# Side-chain replacements in a minibinder against a DUF309 protein

A tyrosine projecting from a target helix was the site's most distinctive residue, surrounded in the starting model by side chains from two helices of a 77-residue minibinder. The target was a DUF309 domain-containing protein from Alphaproteobacteria, possibly a single domain of it. All structures and binding outcomes were computed, and none was measured.

Target sequence: MKVFYTPLPRGHQPSGQLREDGMVARPWRRSRYRWRHGNMEQTSVCKGCAGCFPDIDGPVHDTLTVSAGCWARFGQALALQYSDHRFWPAHQLLTDAYVLQHSRSDDRRSIRSAHVHLAALYAQLCLGQTEARVIALRRALSEFDFKPLGHPWPTPGQSILAVDLLAPDQHQMTVNAYAWRVLEDWRPFHELAERLCKV

Starting binder: MRRRGLEELLDILEDLAEDEDDDSARILKDAVEDSLSRNGSRRQIRAIVRFLARYVRRHMTDDTAERLEERLRKIGE

This is the structural model for those sequences.
Amino acid sequence: MKVFYTPLPRGHQPSGQLREDGMVARPWRRSRYRWRHGNMEQTSVCKGCAGCFPDIDGPVHDTLTVSAGCWARFGQALALQYSDHRFWPAHQLLTDAYVLQHSRSDDRRSIRSAHVHLAALYAQLCLGQTEARVIALRRALSEFDFKPLGHPWPTPGQSILAVDLLAPDQHQMTVNAYAWRVLEDWRPFHELAERLCKV
Amino acid sequence: MRRRGLEELLDILEDLAEDEDDDSARILKDAVEDSLSRNGSRRQIRAIVRFLARYVRRHMTDDTAERLEERLRKIGE
Repeated sequence: MKVFYTPLPRGHQPSGQLREDGMVARPWRRSRYRWRHGNMEQTSVCKGCAGCFPDIDGPVHDTLTVSAGCWARFGQALALQYSDHRFWPAHQLLTDAYVLQHSRSDDRRSIRSAHVHLAALYAQLCLGQTEARVIALRRALSEFDFKPLGHPWPTPGQSILAVDLLAPDQHQMTVNAYAWRVLEDWRPFHELAERLCKV
Repeated sequence: MRRRGLEELLDILEDLAEDEDDDSARILKDAVEDSLSRNGSRRQIRAIVRFLARYVRRHMTDDTAERLEERLRKIGE
């Protein structure tokens, strides 16, 4: 595996106080099977995005800091996208923004995922690159190892709840707005993102 | 959709996640699995099949895309 040497951004600090699931004690790589107990009459804050979601029973994800409610809402957005080809153009941008926003920095795979999705998000929003170029970029970056990134503090109101789930044009517009706000939170890393996009 | 169709769809998603070497395909696979685990309706499975057929055409080599599209087509029938 090639190594991409990455200077840390000025003012970077590790997001070590971002307790991704409120549980340190997930000792195994069985996180796909971890079931979050919830109370449907309450809400909970997703530690990855600071959004407030119904406190439901349901799966979380092994490489993302998500509450079960947040992960379920992402699933609803994808289900909308599958239902009608007019939603398909928003799929990749939504995925890159969501994964970056909820990314982890505690293992090799999650560190690579953060870099890949940061670069893909930057390429789409700042560089206007084509879908084919973004796909090629993600594949190229997957060949590298990376140094850990810190995480920015989430900005309130920037959760996936801002994404419209009713009409294709509104869905696209709100996905674009959501993705830009996620990318804005990562501003200390934009110089890195630009370098990653040159691979 | 019958249980066998769902199992084949999940096998295709696993293959897709392994072939791409990035998280986008793995995240897609995991989200679809979690969405289907409770109430994978025939309509929802068909919608996912149509989406994936386009996805593989854009994301895979021509040879791989042709093989996966054929498997997806059989599920949708």

Each mutant was made from, and compared with, the best design so far, termed the baseline. All replacements were in the binder.

## 1. L28Q and F51Y

This mutant ranked far lower than the starting design. Binder L28 had rested against target Y82; glutamine hydrogen-bonded to it and reached target L78, H91 and T95. Binder Y51 kept target Y82 and W88 but lost H91, and the pose shifted. Burying polar groups among these largely nonpolar side chains may have been costly.

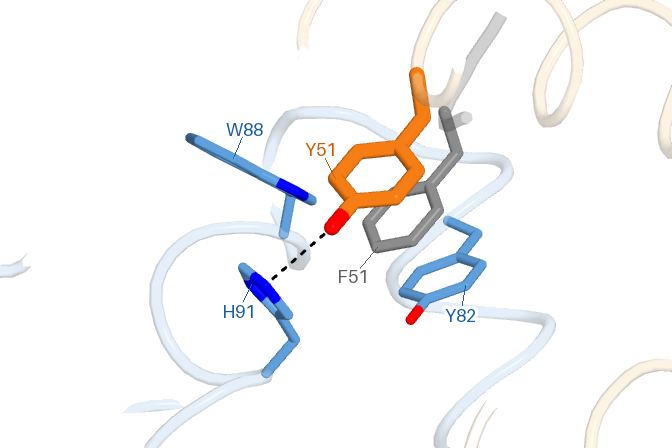
F51Y beside target Y82, W88 and H91, with the old side chain gray, the new one orange and target residues blue. In every panel, a dashed line is a polar contact in that particular model; the text counts only contacts that most of the models share.

## 2. S24A and D62P

The pair ranked lower. Alanine removed the hydroxyl of binder S24, and its hydrogen bond to target Q92 disappeared as the pose moved. Binder position 62 made no lasting target contact, although proline could have disturbed its helix.

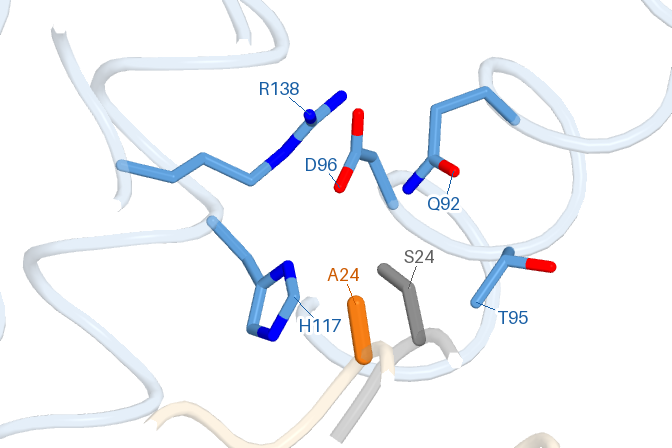
S24A near target Q92, T95 and H117.

## 3. D19Y and E33I

A far lower rank followed. Binder position 19 stayed off the target, while I33 gained contact with target Y33 and binder D22 lost close contact with target R138. These changes did not clearly explain the drop.

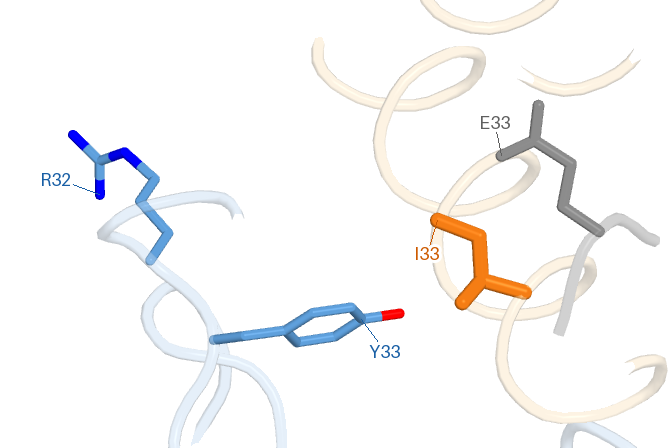
E33I with target R32 and Y33.

## 4. D23Y and I27M

These replacements ranked far lower. Binder D23 had formed a salt bridge with target R109 and a hydrogen bond with S113; tyrosine gave up both, lying instead along target R112, S113, V116 and S142. Binder M27 retained target L64 and V99 but lost F74. The shifted pose suggested a poorer fit for one or both larger side chains.

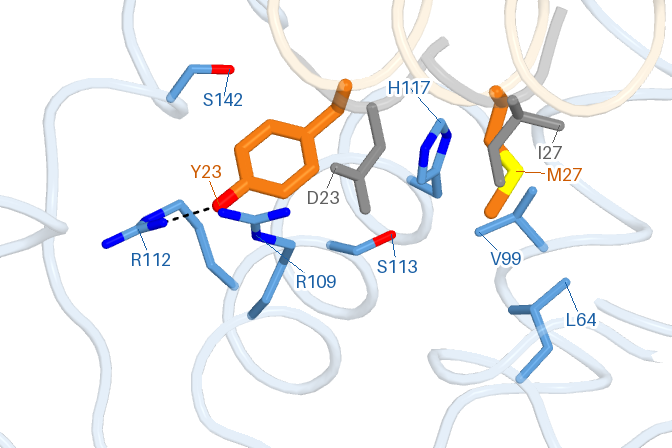
D23Y and I27M among target L64, V99, R109, R112 and S113.

## 5. D21G and Q44L

The mutant ranked higher and became the baseline. Binder D21 had placed a negative charge near target E143, so glycine plausibly relieved repulsion, though it only grazed target S142. Binder L44 brought a nonpolar side chain just within reach of target Y82. Either could have helped, despite the lost salt bridge between binder D22 and target R138.

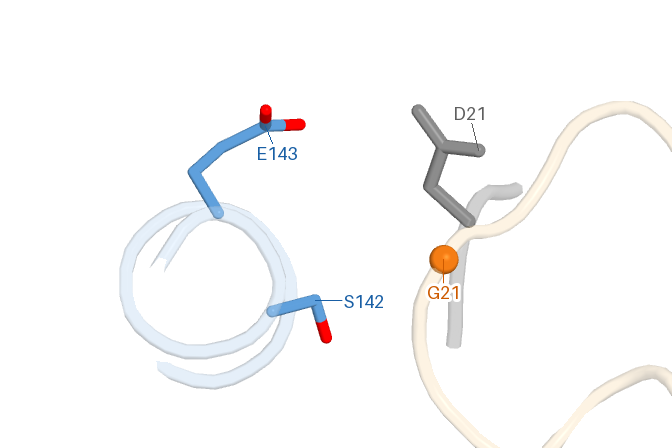
D21G beside target S142 and E143.

## 6. E14N and E20D

The rank was essentially unchanged, and the baseline was retained. The binder glutamates had only brushed target R19 and R139, respectively, so the shorter side chains probably gave up little by losing them.

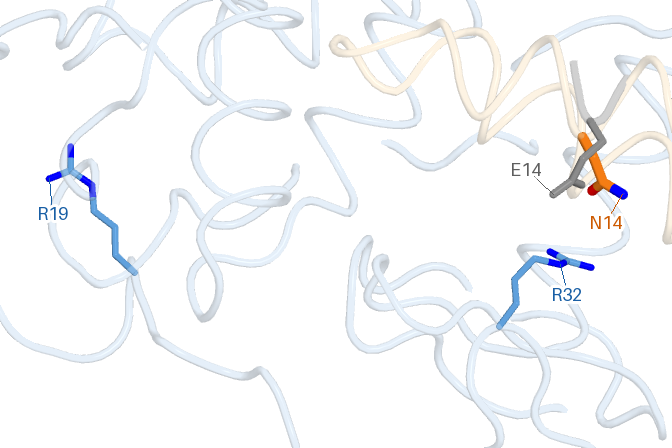
E14N near target R19 and R32.

## 7. E33Q and I48V

Together these ranked lower. In the baseline, binder E33 formed a salt bridge with target R32, which neutral glutamine could not preserve. Binder V48 still met target Y82, but with less nonpolar surface. Either loss could have mattered.

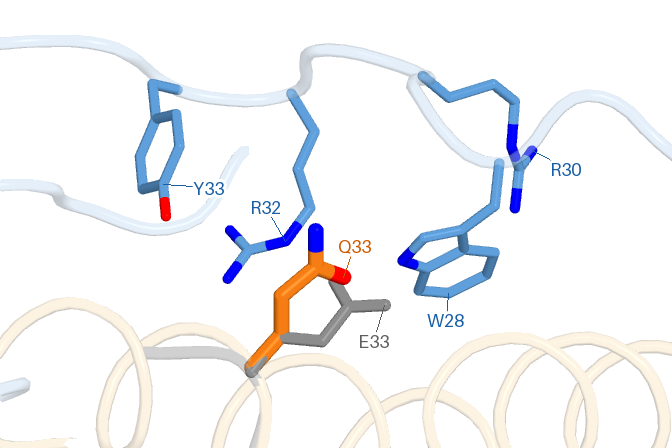
E33Q near target W28, R32 and Y33.

## 8. D15Q, E20D and I48K

This combination ranked far lower, and no reliable pose emerged. Binder D15 had lacked steady target contact, and E20D had been tolerated in mutant 6. Suspicion therefore fell on I48K, which introduced a charge where isoleucine had lain against the ring of target Y82.

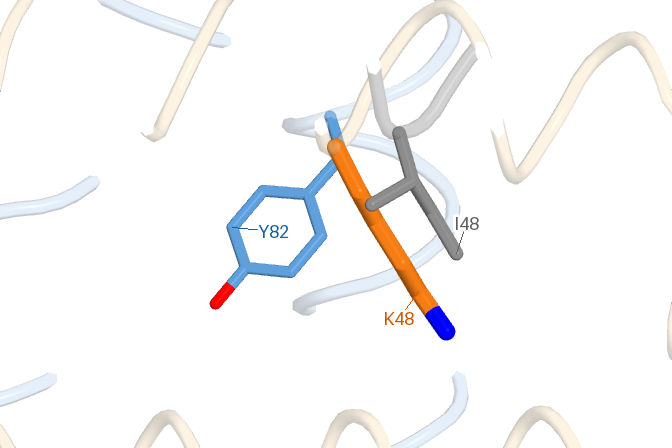
I48K and target Y82.

## 9. E20S, D30K and V32I

The mutant ranked higher, and all three replacements were carried forward. Binder K30 gave up the aspartate's hydrogen bond to target H61 but lay against both H61 and W71, as suits a long aliphatic stem. Binder I32 offered target Y82 an extra methyl group, while S20, like the glutamate, only skimmed target R139. Their individual contributions were not separated.

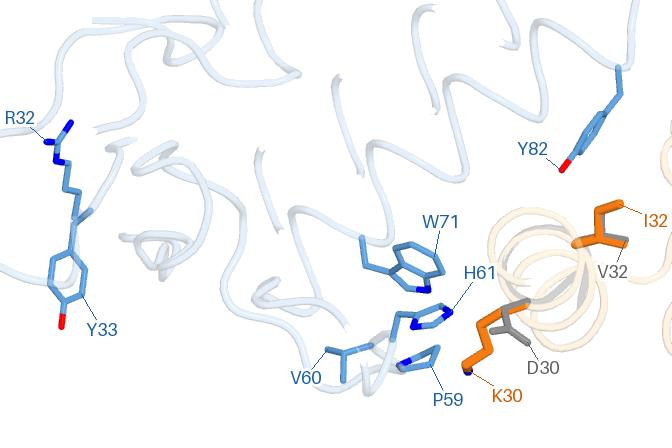
D30K and V32I with target H61, W71 and Y82.

## 10. E8R, L28Q and A47G

This mutant ranked below the new baseline. Binder Q28 exchanged light contacts with target L78, Y82 and H91 for a hydrogen bond to T95. Binder G47 largely withdrew from target Y82, and position 8 remained off the interface. As in mutant 1, a new hydrogen bond may not have repaid the burial of an amide.

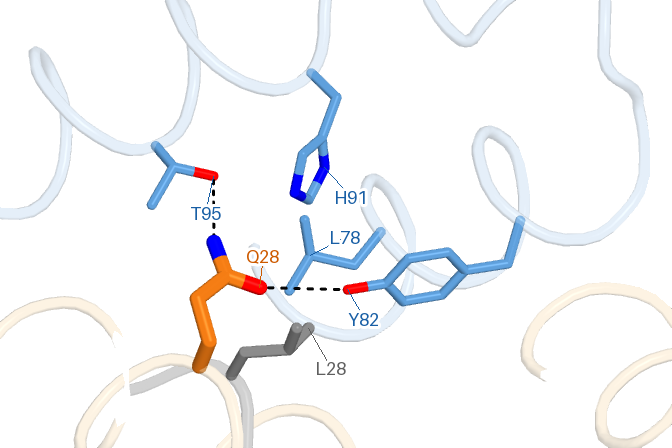
L28Q among target L78, Y82, H91 and T95.

## 11. S35Y and A47G

The result was about level with the baseline, which stayed in place. Binder Y35 spread over target G75, Q76 and A79, where serine had scarcely reached G75. Binder G47 again loosened contact with target Y82, and binder R58 lost its salt bridge to target E131. Gains and losses may have cancelled.

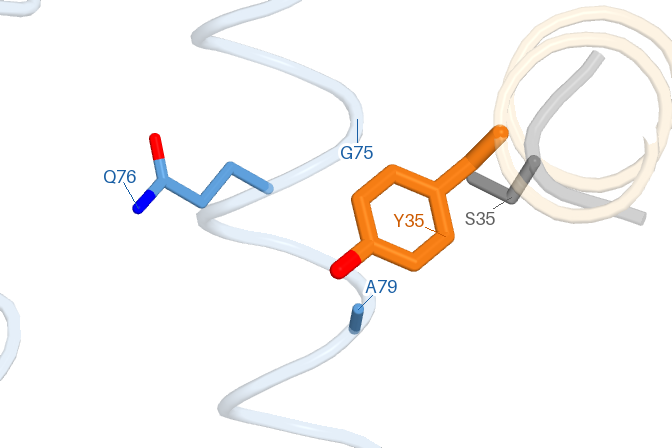
S35Y against target G75, Q76 and A79.

## 12. A25L and F51Y

Neither gain nor loss in rank was evident, and the pair was not kept. Binder position 25 remained away from the target, and Y51 preserved the phenylalanine's contacts with target Y82, W88 and H91. The hydroxyl thus seemed tolerable, pointing toward L28Q in mutant 1.

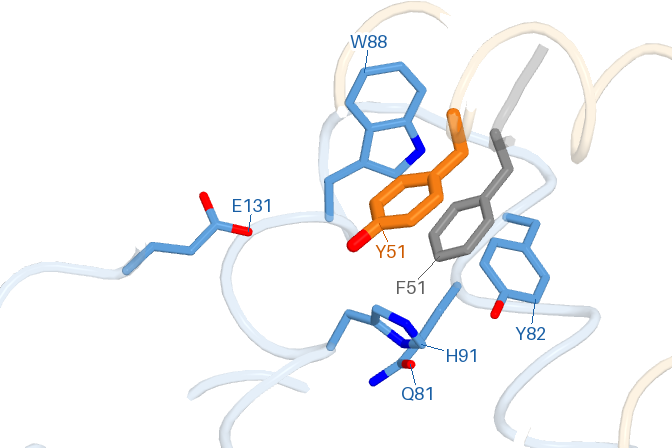
F51Y with target Y82, W88 and H91.

## 13. K30D, A31G and F51Y

The rank fell far lower. Binder D30 regained its hydrogen bond to target H61, and Y51 added one to H91. However, binder G31 barely reached target W71, where alanine had fitted closely, and binder D34 lost both target P59 and its hydrogen bond to W71. Glycine may have left a gap and weakened the helix, although the reversion at position 30 could also have contributed.

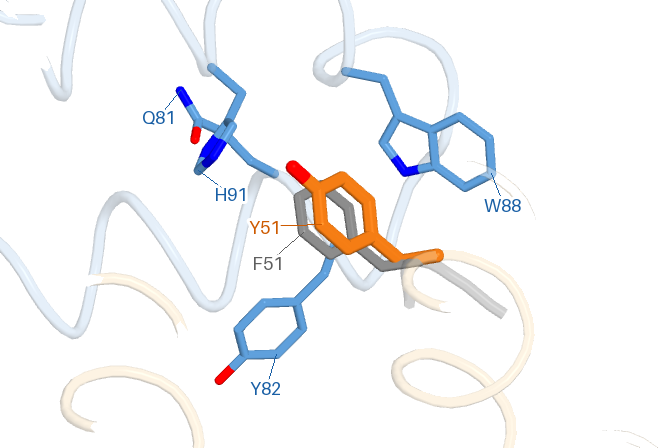
F51Y amid target Q81, Y82, W88 and H91.

## 14. L28Y and A31G

This pair also ranked far lower. Binder Y28 pressed more closely on target L78, Y82 and H91, but binder A47 lost target Y82 and F51 lost H91, suggesting crowding. Binder G31 again had only slight contact with target W71.

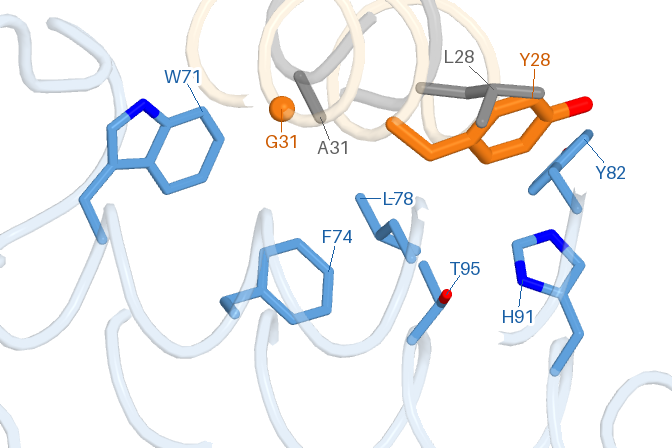
L28Y and A31G among target W71, L78, Y82 and H91.

## 15. S20E, S24W and R38M

The three replacements ranked far lower. Binder E20 formed a salt bridge with target R139, and M38 stayed marginal to target P59. Binder W24 lodged against target H91, T95 and R138, hydrogen-bonding to H91, while binder Y55 lost H91 and D22 lost R138. The indole may have displaced its neighbors from a space better suited to serine.

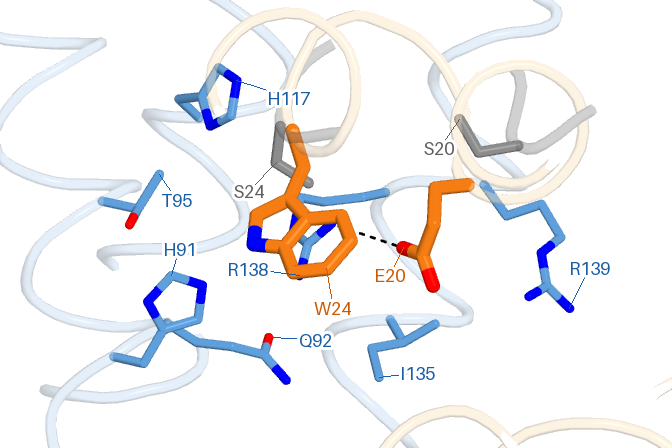
S24W and S20E near target H91, T95, R138 and R139.

## 16. R26Q, I48W and R54S

The mutant placed far lower. Binder Q26 removed a positive charge near target R109, in principle a benefit, and S54 still contacted target W88. Binder W48 reached target A79 as well as Y82, but its bulk may have strained the helix packing. The contacts alone did not establish a cause.

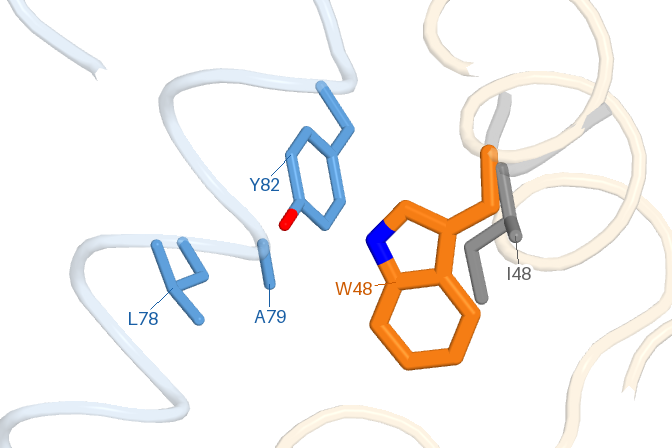
I48W beside target L78, A79 and Y82.

## 17. R38L and A47V

This mutant ranked lower. Binder L38 lost the arginine's faint contact with target P59, while V47 extended from target Y82 to S83. Branched valine may have suited this helical position less well than alanine, although its effect was not isolated.

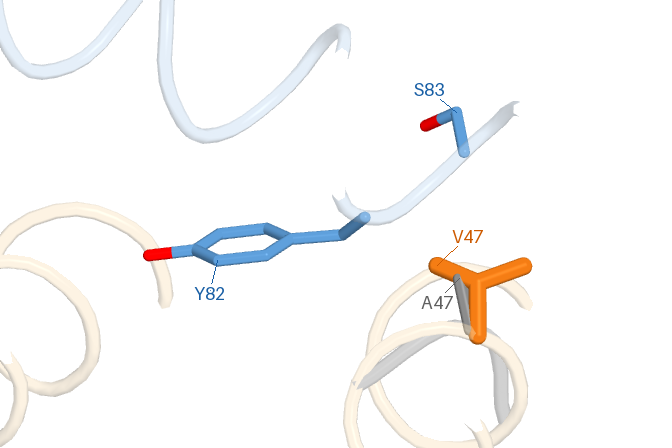
A47V beside target Y82 and S83, with the old binder laid onto the new pose.

## The best design and the target's preferences

Mutant 9 was the best overall, carrying E20S, D21G, D30K, V32I and Q44L. It ranked far higher than the start, and its interface was predicted with confidence.

Final binder: MRRRGLEELLDILEDLAEDSGDDSARILKKAIEDSLSRNGSRRLIRAIVRFLARYVRRHMTDDTAERLEERLRKIGE

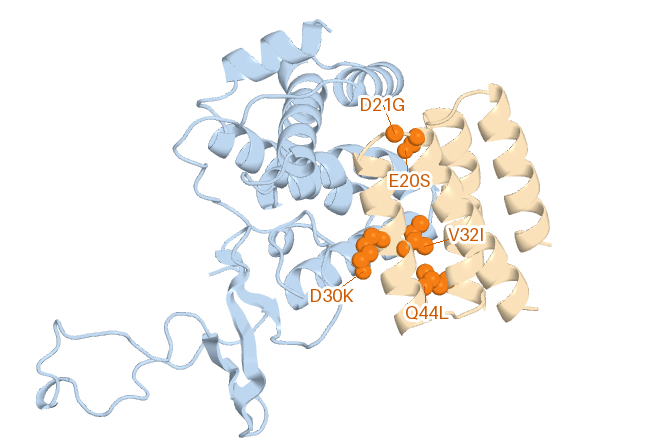
The whole final complex, with the target pale blue, the binder pale orange and side chains differing from the start as orange spheres.

The predictions favored a close nonpolar fit around target Y82, supplied by binder I32, A47, I48 and an aromatic residue at 51, with leucine nearby at 28. Binder I27 covered target L64, F74 and V99, while K30, A31 and D34 engaged target W71. Binder R54 and Y55 lay against target W88 and H91, respectively.

At the edges, the favored design kept a small serine at binder position 24 and polar pairings of binder D23 with target S113, H59 with Q92, and R58 with E131. It also retained binder E33 and had no acidic side chain at 21, near target E143.

Because replacements were always combined, these preferences remained inferences. The predictions argued against glutamine at binder position 28, charge at 48, glycine at 31, and large aromatic side chains at 23, 24, 28 or 48. Extra contacts or hydrogen bonds alone did not ensure better predicted binding.